Biochemist: The target is a STAS/SEC14 domain-containing protein from Smithella sp. SDB. Where does the minibinder sit?

Structural biologist: Along a strand near the target's N-terminus, the following loop and a neighbouring helix. All structures and effects here are computed, without experimental confirmation.

Biochemist: The target sequence is: MDFLIKARLNSKVVIASVDGEWNKATFLLMRKKVINLLKNINARHLLLDVRHLKGKVSTMDFLKIAASGAFEVKLAAVYSENTNIEETVKFSRAEALNRGRLVKVFNDVAEAKEWLNFPELEYE

The starting binder, our first running best, is: NKEKEKVIENEEDLRRLAQRIAKNGNFELVITPDGQMYFRDADGKEVYVKLTPEQLDLLLKLIREIIQ

Computed backbone of the complex, before any changes:
């Protein structure tokens, strides 16, 4: 699994994208770097692009990751209908809402950008 | 032709890089798992900078100090 983290210093949105086979350790490393970057630039918005993530994702592992995320961050997750993680992402959304976090899942990048209030974000 | 990898040889190089990134608000900071960093300027040019994890942590701290 590989990842890429992007941030614009003047927009306060962090973008994290992943591709390749699911790897829990690499995903946790990415999350640590994302949280650190969000704090360092005082950002409250995260676009998580998992459209190219492959493999079977344990629901219990995904829930632990979602539960340990930043609670004051608005998170838009974008997935592909062709991935094996669709049901896991939907389940994690319900759990995040029950904990009072703002988390929403999309299959369209433009909808995710609109929900974050950044429709002009240069990411596709 | 589009970009060259820049080498960070000392702490002063990191400070210069942090100042460049902080002074131009239109730069996009990109971070990879192996610590590669690059930014795009107003002319659309990108520069790859390969850093160790320790160098990346220091760079982020320097940027934060400048933009505060």
């Amino acid at each position: 699994m590989d990842f890429l983290i992007k941030a614009r210093l003047n927009s306060k949105v962090v973008i994290a994208s992943v591709d390749g086979e699911w790897n829990k350790a690499t995903f946790l490393l990415m999350r640590k770097k994302v949280i650190n970057l969000l704090k360092n630039i005082n950002a409250r918005h995260l676009l998580l692009d998992v459209r190219h993530l492959k493999g079977k994702v344990s629901t219990m592992d995904f829930l632990k990751i979602a539960a340990s995320g930043a609670f004051e961050v608005k998170l838009a997750a974008v997935y592909s209908e062709n991935t094996n993680i669709e049901e896991t992402v939907k389940f994690s959304r319900a759990e995040a809402l029950n904990r009072g976090r703002l988390v929403k899942v999309f299959n369209d990048v433009a909808e995710a950008k609109e929900w974050l209030n950044f429709p002009e974000l240069e990411y596709e | 032709n589009k970009e060259k990898e820049k080498v960070i040889e000392n702490e002063e190089d990191l400070r210069r890089l942090a100042q460049r990134i902080a002074k131009n608000g239109n730069f996009e900071l990109v971070i990879t798992p192996d610590g590669q960093m690059y930014f795009r300027d107003a002319d659309g040019k990108e520069v790859y900078v390969k850093l160790t994890p320790e160098q990346l942590d220091l760079l982020l701290k320097l940027i934060r100090e400048i933009i505060q």

Is V47I+L60F harmful or helpful?

Structural biologist: Neither, the prediction suggests. Binder Phe60 rests against target Leu37 and Asn40, which leucine only grazes, but the fuller contact brings no evident gain. Binder position 47 makes no lasting contact either way.

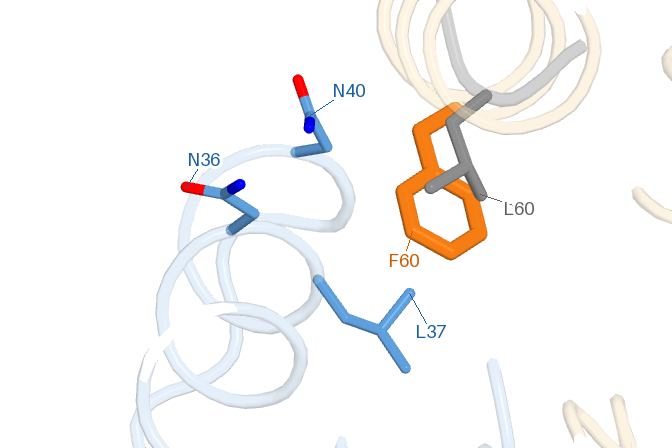
L60F near target Asn36, Leu37 and Asn40, with the old side chain gray, the new orange and target residues blue. Throughout, dashed lines are the polar contacts of just the one model drawn; only those that persist from model to model count as bonds in the text.

Biochemist: Is binding impaired by I21M+I31A+R40Y?

Structural biologist: Yes, predicted binding is impaired, and no reliable pose emerges. Binder Ile31 normally pairs backbones with target Ile5 and leans on it. Alanine may remove that hydrophobic support, though the other mutations could contribute.

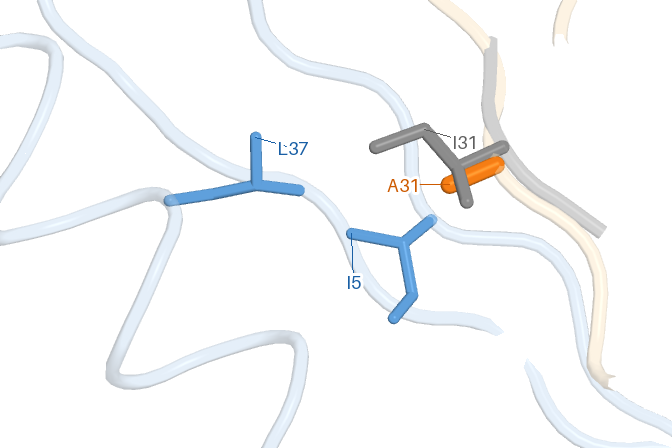
I31A with target Ile5 and Leu37.

Biochemist: Is binding preserved in the G25Y+T32I+R64S variant?

Structural biologist: Essentially preserved, in the model. Binder Tyr25 lies against target Asn10, keeping a backbone hydrogen bond there, and Ile32 meets target Leu4. Binder Ser64 swaps packing on target Asn40 for a hydrogen bond to its backbone. The starting design stays.

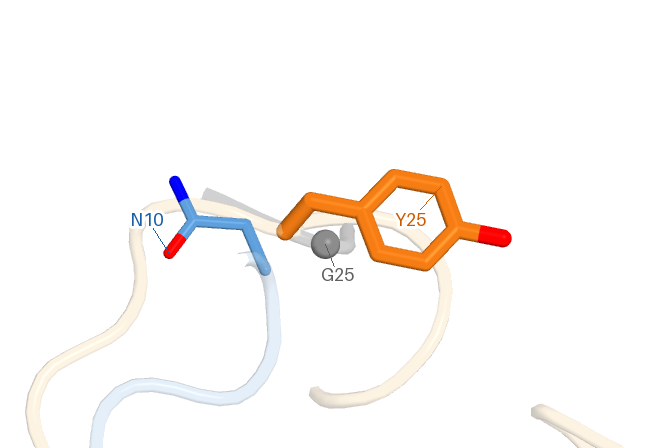
G25Y with target Asn10.

Biochemist: Does L29M+I31F+L60H make a better or a worse binder?

Structural biologist: A worse one, by prediction, with uncertain placement. Binder Leu29 and Ile31 ordinarily pair with target Ala7 and Ile5, and Leu29 touches target Leu37. Reshaping both side chains may disturb that strand pairing, but His60's part can't be separated.

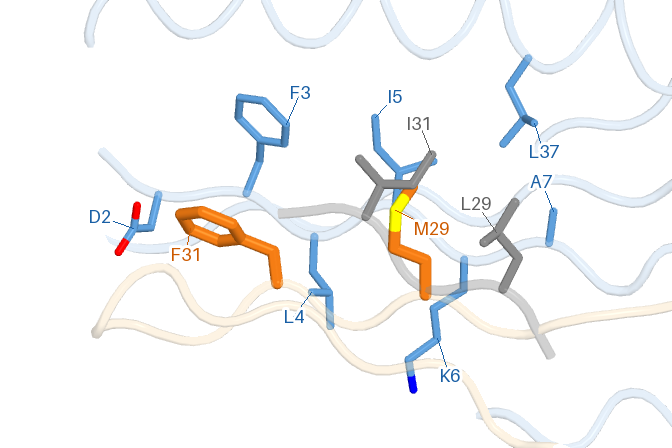
I31F and L29M overlaid on the earlier pose, with target Asp2 through Ala7 and Leu37.

Biochemist: I need something at least as good as the running best. Does F27L+T32S+R64A clear that bar?

Structural biologist: Yes, it's expected to match it, without replacing it. Binder Leu27 gains packing and a backbone hydrogen bond with target Leu9, while Ala64 gives up target Asn40, so these may cancel. Binder Ser32, like threonine, only brushes the target strand.

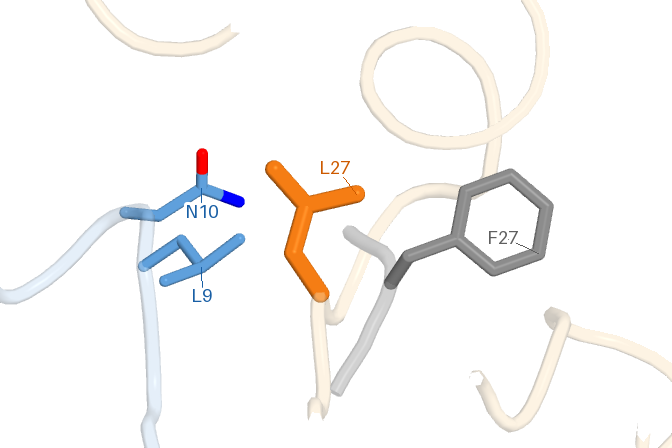
F27L with target Leu9 and Asn10.

Biochemist: Claim: G25P+F27T+L60S beats the running best. Agree or disagree?

Structural biologist: Agree, it's predicted to bind far better, and becomes the running best. Binder Pro25 loses glycine's hydrogen bond to target Asn10, and Thr27 only skims target Arg8. However, binder Ser60 meets target Ile41, while binder Ile31 and Leu59 gain target Leu37 and Leu9. Perhaps a stiffer loop and smaller side chains let hydrophobic surfaces settle together.

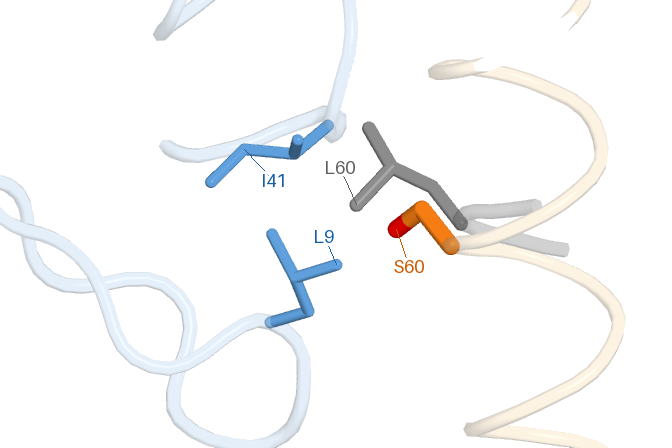
L60S with target Leu9 and Ile41, the old binder overlaid on the new pose.

Biochemist: Is P25E+N26Y+P53S harmful or helpful?

Structural biologist: Very harmful, apparently: the prediction finds no dependable pose. The original binder residues touch the target only lightly, so contacts explain little. Removing two prolines might loosen the binder's shape.

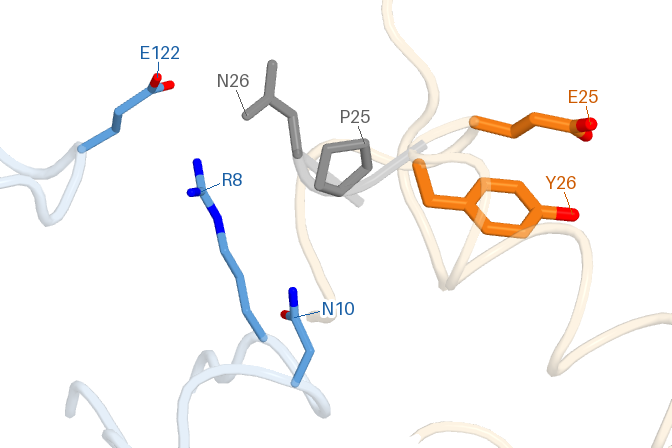
N26Y and P25E overlaid on the earlier pose, with target Arg8, Asn10 and Glu122.

Biochemist: Is binding impaired by Q19R+V30E?

Structural biologist: Yes, severely, in the model. Binder position 19 remains off the interface. Glu30 keeps valine's contact with target Leu4 and adds Lys6, but the binder loses hydrophobic contacts with target Leu9 and Leu37. A charge beside Leu4 may be costly.

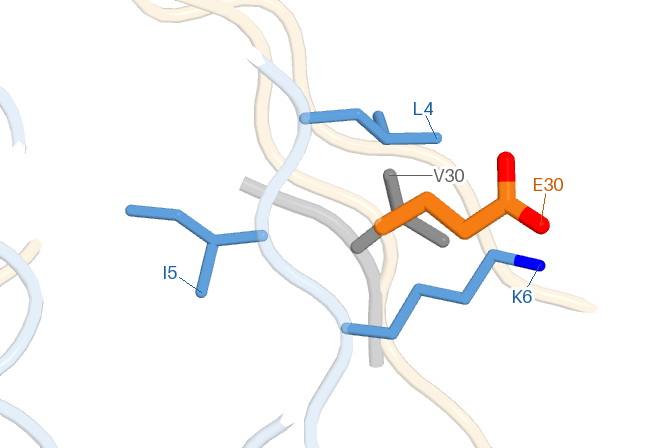
V30E with target Leu4, Ile5 and Lys6.

Biochemist: Does I31V+L56N preserve binding?

Structural biologist: No, predicted binding drops sharply, leaving no credible pose. In the running best, binder Ile31 contacts target Leu37, and Leu56 covers target Asn40 and Ile41. Shortening one and making the other polar plausibly weakens the hold on that helix.

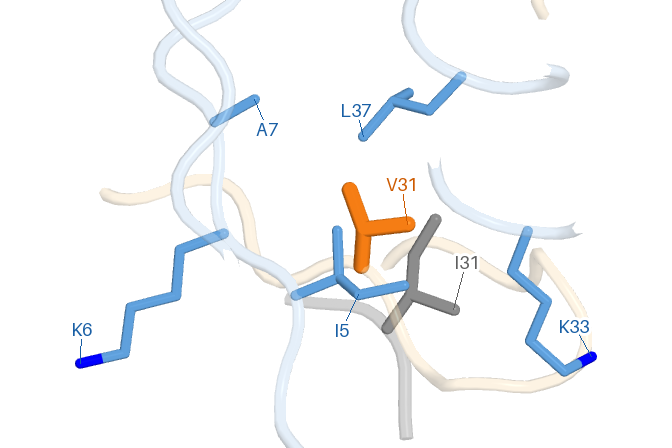
I31V overlaid on the earlier pose, with target Ile5, Lys6, Ala7, Lys33 and Leu37.

Biochemist: Could you assess whether S60Y+R64Q gives a better or a worse binder?

Structural biologist: Worse, as computed. Binder Tyr60 keeps target Ile41, adds Leu9 and hydrogen-bonds to Arg8's backbone. Binder Gln64 trades arginine's like-charge approach to target Lys12 for a bond to Leu9's backbone. Binder Leu59 loses target Leu9, but the contacts don't clearly explain the decline.

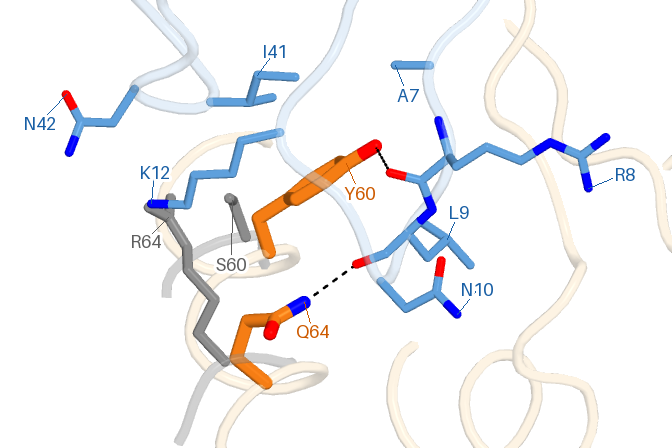
S60Y and R64Q with target Ala7 through Asn10, Lys12, Ile41 and Asn42.

Biochemist: Is the E28F+L29F+P33Y candidate at least as good as the running best?

Structural biologist: It's predicted to match it, so the running best stands. Binder Phe28 spreads across target Lys6 through Arg8, Ile15 and Leu121; Phe29 adds packing on target Ala7, Leu9 and Leu37; Tyr33 pairs with target Phe3. The pose shifts, though, and other binder residues lose target Leu9 and Leu37, possibly offsetting those gains.

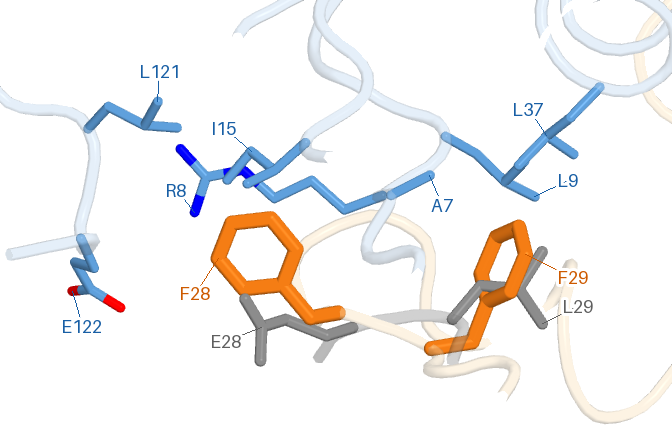
E28F and L29F with target Ala7, Arg8, Leu9, Ile15, Leu37, Leu121 and Glu122.

Biochemist: Claim: N26Y+T27Y+R64W improves on the running best. Do you agree?

Structural biologist: No, it's expected to bind far worse and can't be placed reliably. Binder Asn26 and Thr27 sit lightly by target Arg8, and Arg64 against target Lys12. Large rings may crowd this region.

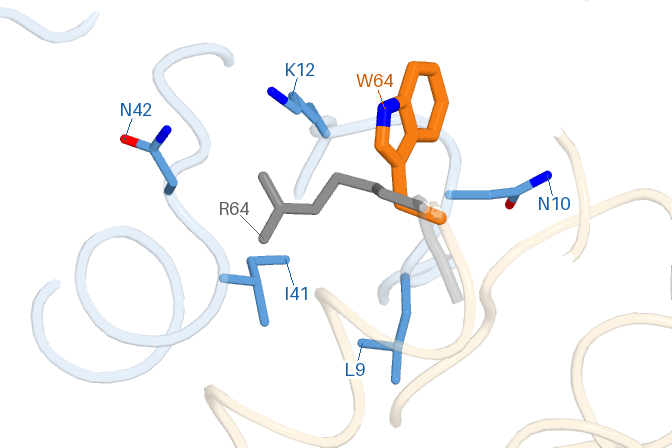
R64W overlaid on the earlier pose, with target Leu9, Asn10, Lys12, Ile41 and Asn42.

Biochemist: Is N26I+P33Y+L59V harmful or helpful?

Structural biologist: Harmful, according to the prediction. Binder Ile26 presses on target Arg8 and Glu122, and Tyr33 adds target Asp2 and backbone pairing with Phe3. But binder Val59 loses target Leu9, and that hydrophobic contact may outweigh the peripheral gains.

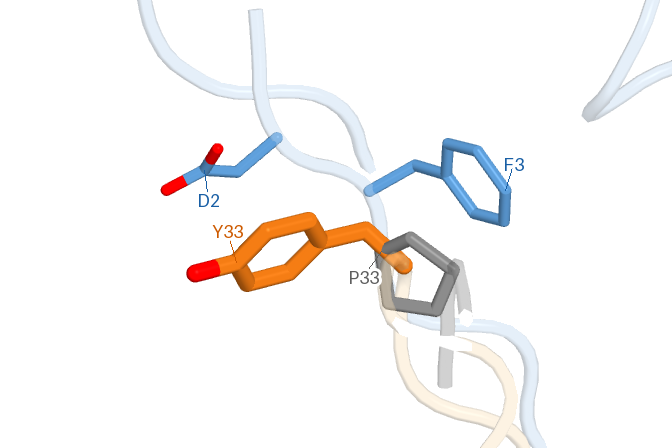
P33Y with target Asp2 and Phe3.

Biochemist: Does I31V+L56F+L59Y impair binding?

Structural biologist: Yes, greatly, as modelled, and no convincing pose remains. The replaced binder residues cover target Leu37, Asn40, Ile41 and Leu9. Valine at 31 again accompanies a large loss, although the rings could also fit poorly.

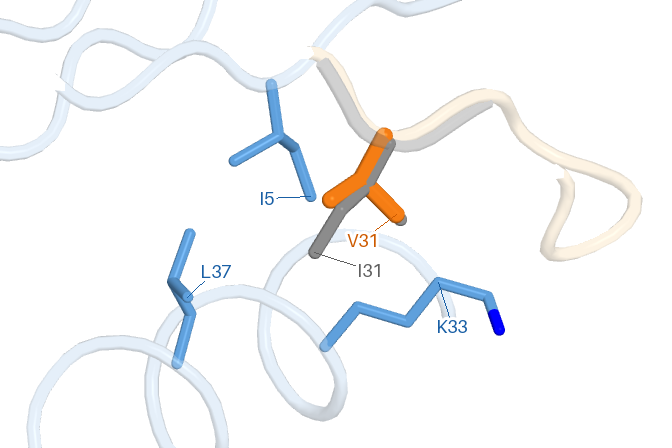
I31V with target Ile5, Lys33 and Leu37.

Biochemist: Is binding preserved with L29F+D57E?

Structural biologist: No, predicted binding is much reduced. Binder Phe29 keeps the pairing with target Ala7 and adds Leu37, while Glu57, like aspartate, grazes target Asn40. Binder Arg64 stops packing against target Lys12. That hardly explains it, especially as an earlier candidate tolerates Phe29.

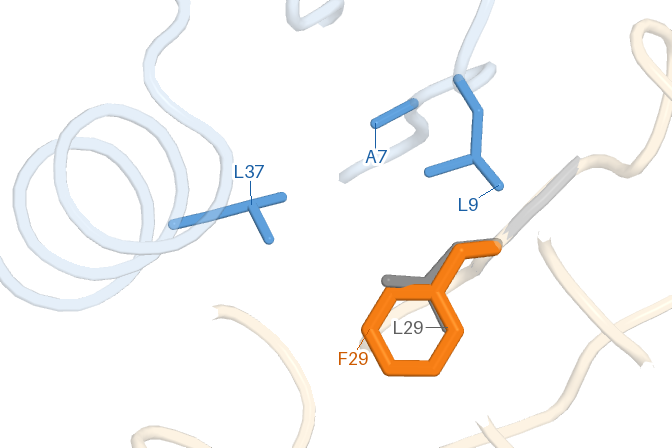
L29F with target Ala7, Leu9 and Leu37.

Biochemist: Would S60F+I67M make a better or a worse binder?

Structural biologist: A better one, by prediction, and it becomes the running best. Binder Phe60 spans target Leu37, Asn40 and Ile41, where serine meets only Ile41. Binder Met67 moves from target Asn10 to Leu9, and binder Arg64 leaves the like-charged target Lys12. Phe60 brings no gain in the first candidate, so its value may depend on the accompanying mutations.

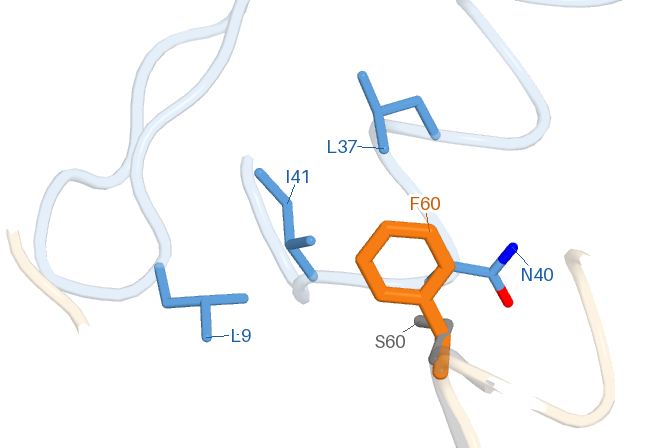
S60F with target Leu9, Leu37, Asn40 and Ile41, the old binder overlaid on the new pose.

Biochemist: Does T32Y+G35N+L56I at least match the running best?

Structural biologist: Yes, it's predicted to surpass it, and is kept. Binder Tyr32 lies on target Leu4, which threonine only brushes, and Asn35 gives the binder a new hydrogen bond with target Lys33. Binder Ile56 just touches the target helix. The added packing and bond could both help.

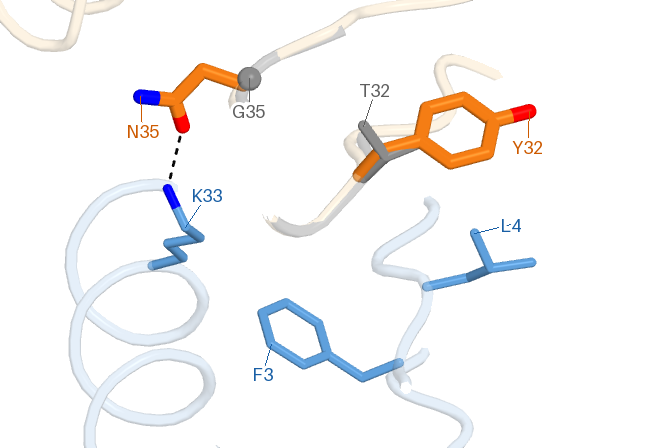
T32Y and G35N with target Phe3, Leu4 and Lys33.

Biochemist: Which design is best overall?

Structural biologist: That one, predicted to bind far better than the start. It carries G25P+F27T+T32Y+G35N+L56I+L60F+I67M, and its sequence is: NKEKEKVIENEEDLRRLAQRIAKNPNTELVIYPDNQMYFRDADGKEVYVKLTPEQIDLLFKLIREIMQ

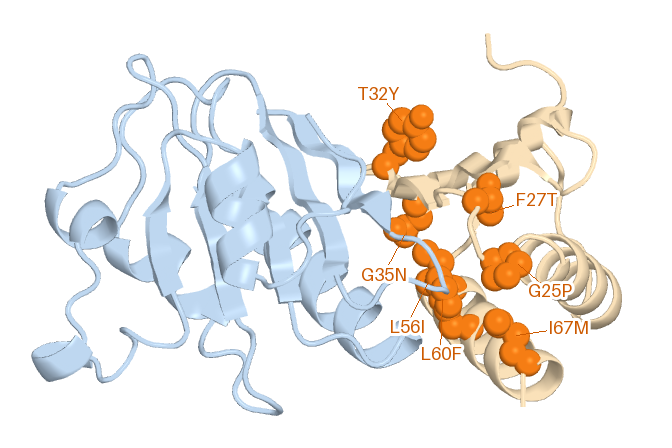
The final complex, with the target pale blue, the binder pale orange and side chains differing from the start as orange spheres.

Biochemist: So what does this target want?

Structural biologist: The predictions favor a binder strand whose Leu29 and Ile31 pair with target Ala7 and Ile5, with Val30 and Tyr32 covering target Leu4. They favor hydrophobic side chains around target Leu9, from binder Ile21, Leu29 and Ile63, and on target Leu37 and Ile41, from binder Phe60, with Ile31 sharing Leu37. Polar partners complete the interface: binder Glu28 for target Arg8, Asn35 for target Lys33, and Asp57 for target Asn36 and Asn40, alongside binder Pro25's backbone bonds to the target loop.

They argue against replacing binder Ile31, putting a charge at 30 or placing tyrosine at 26, although each is seen only alongside other mutations. Extra contacts alone don't ensure better predicted binding.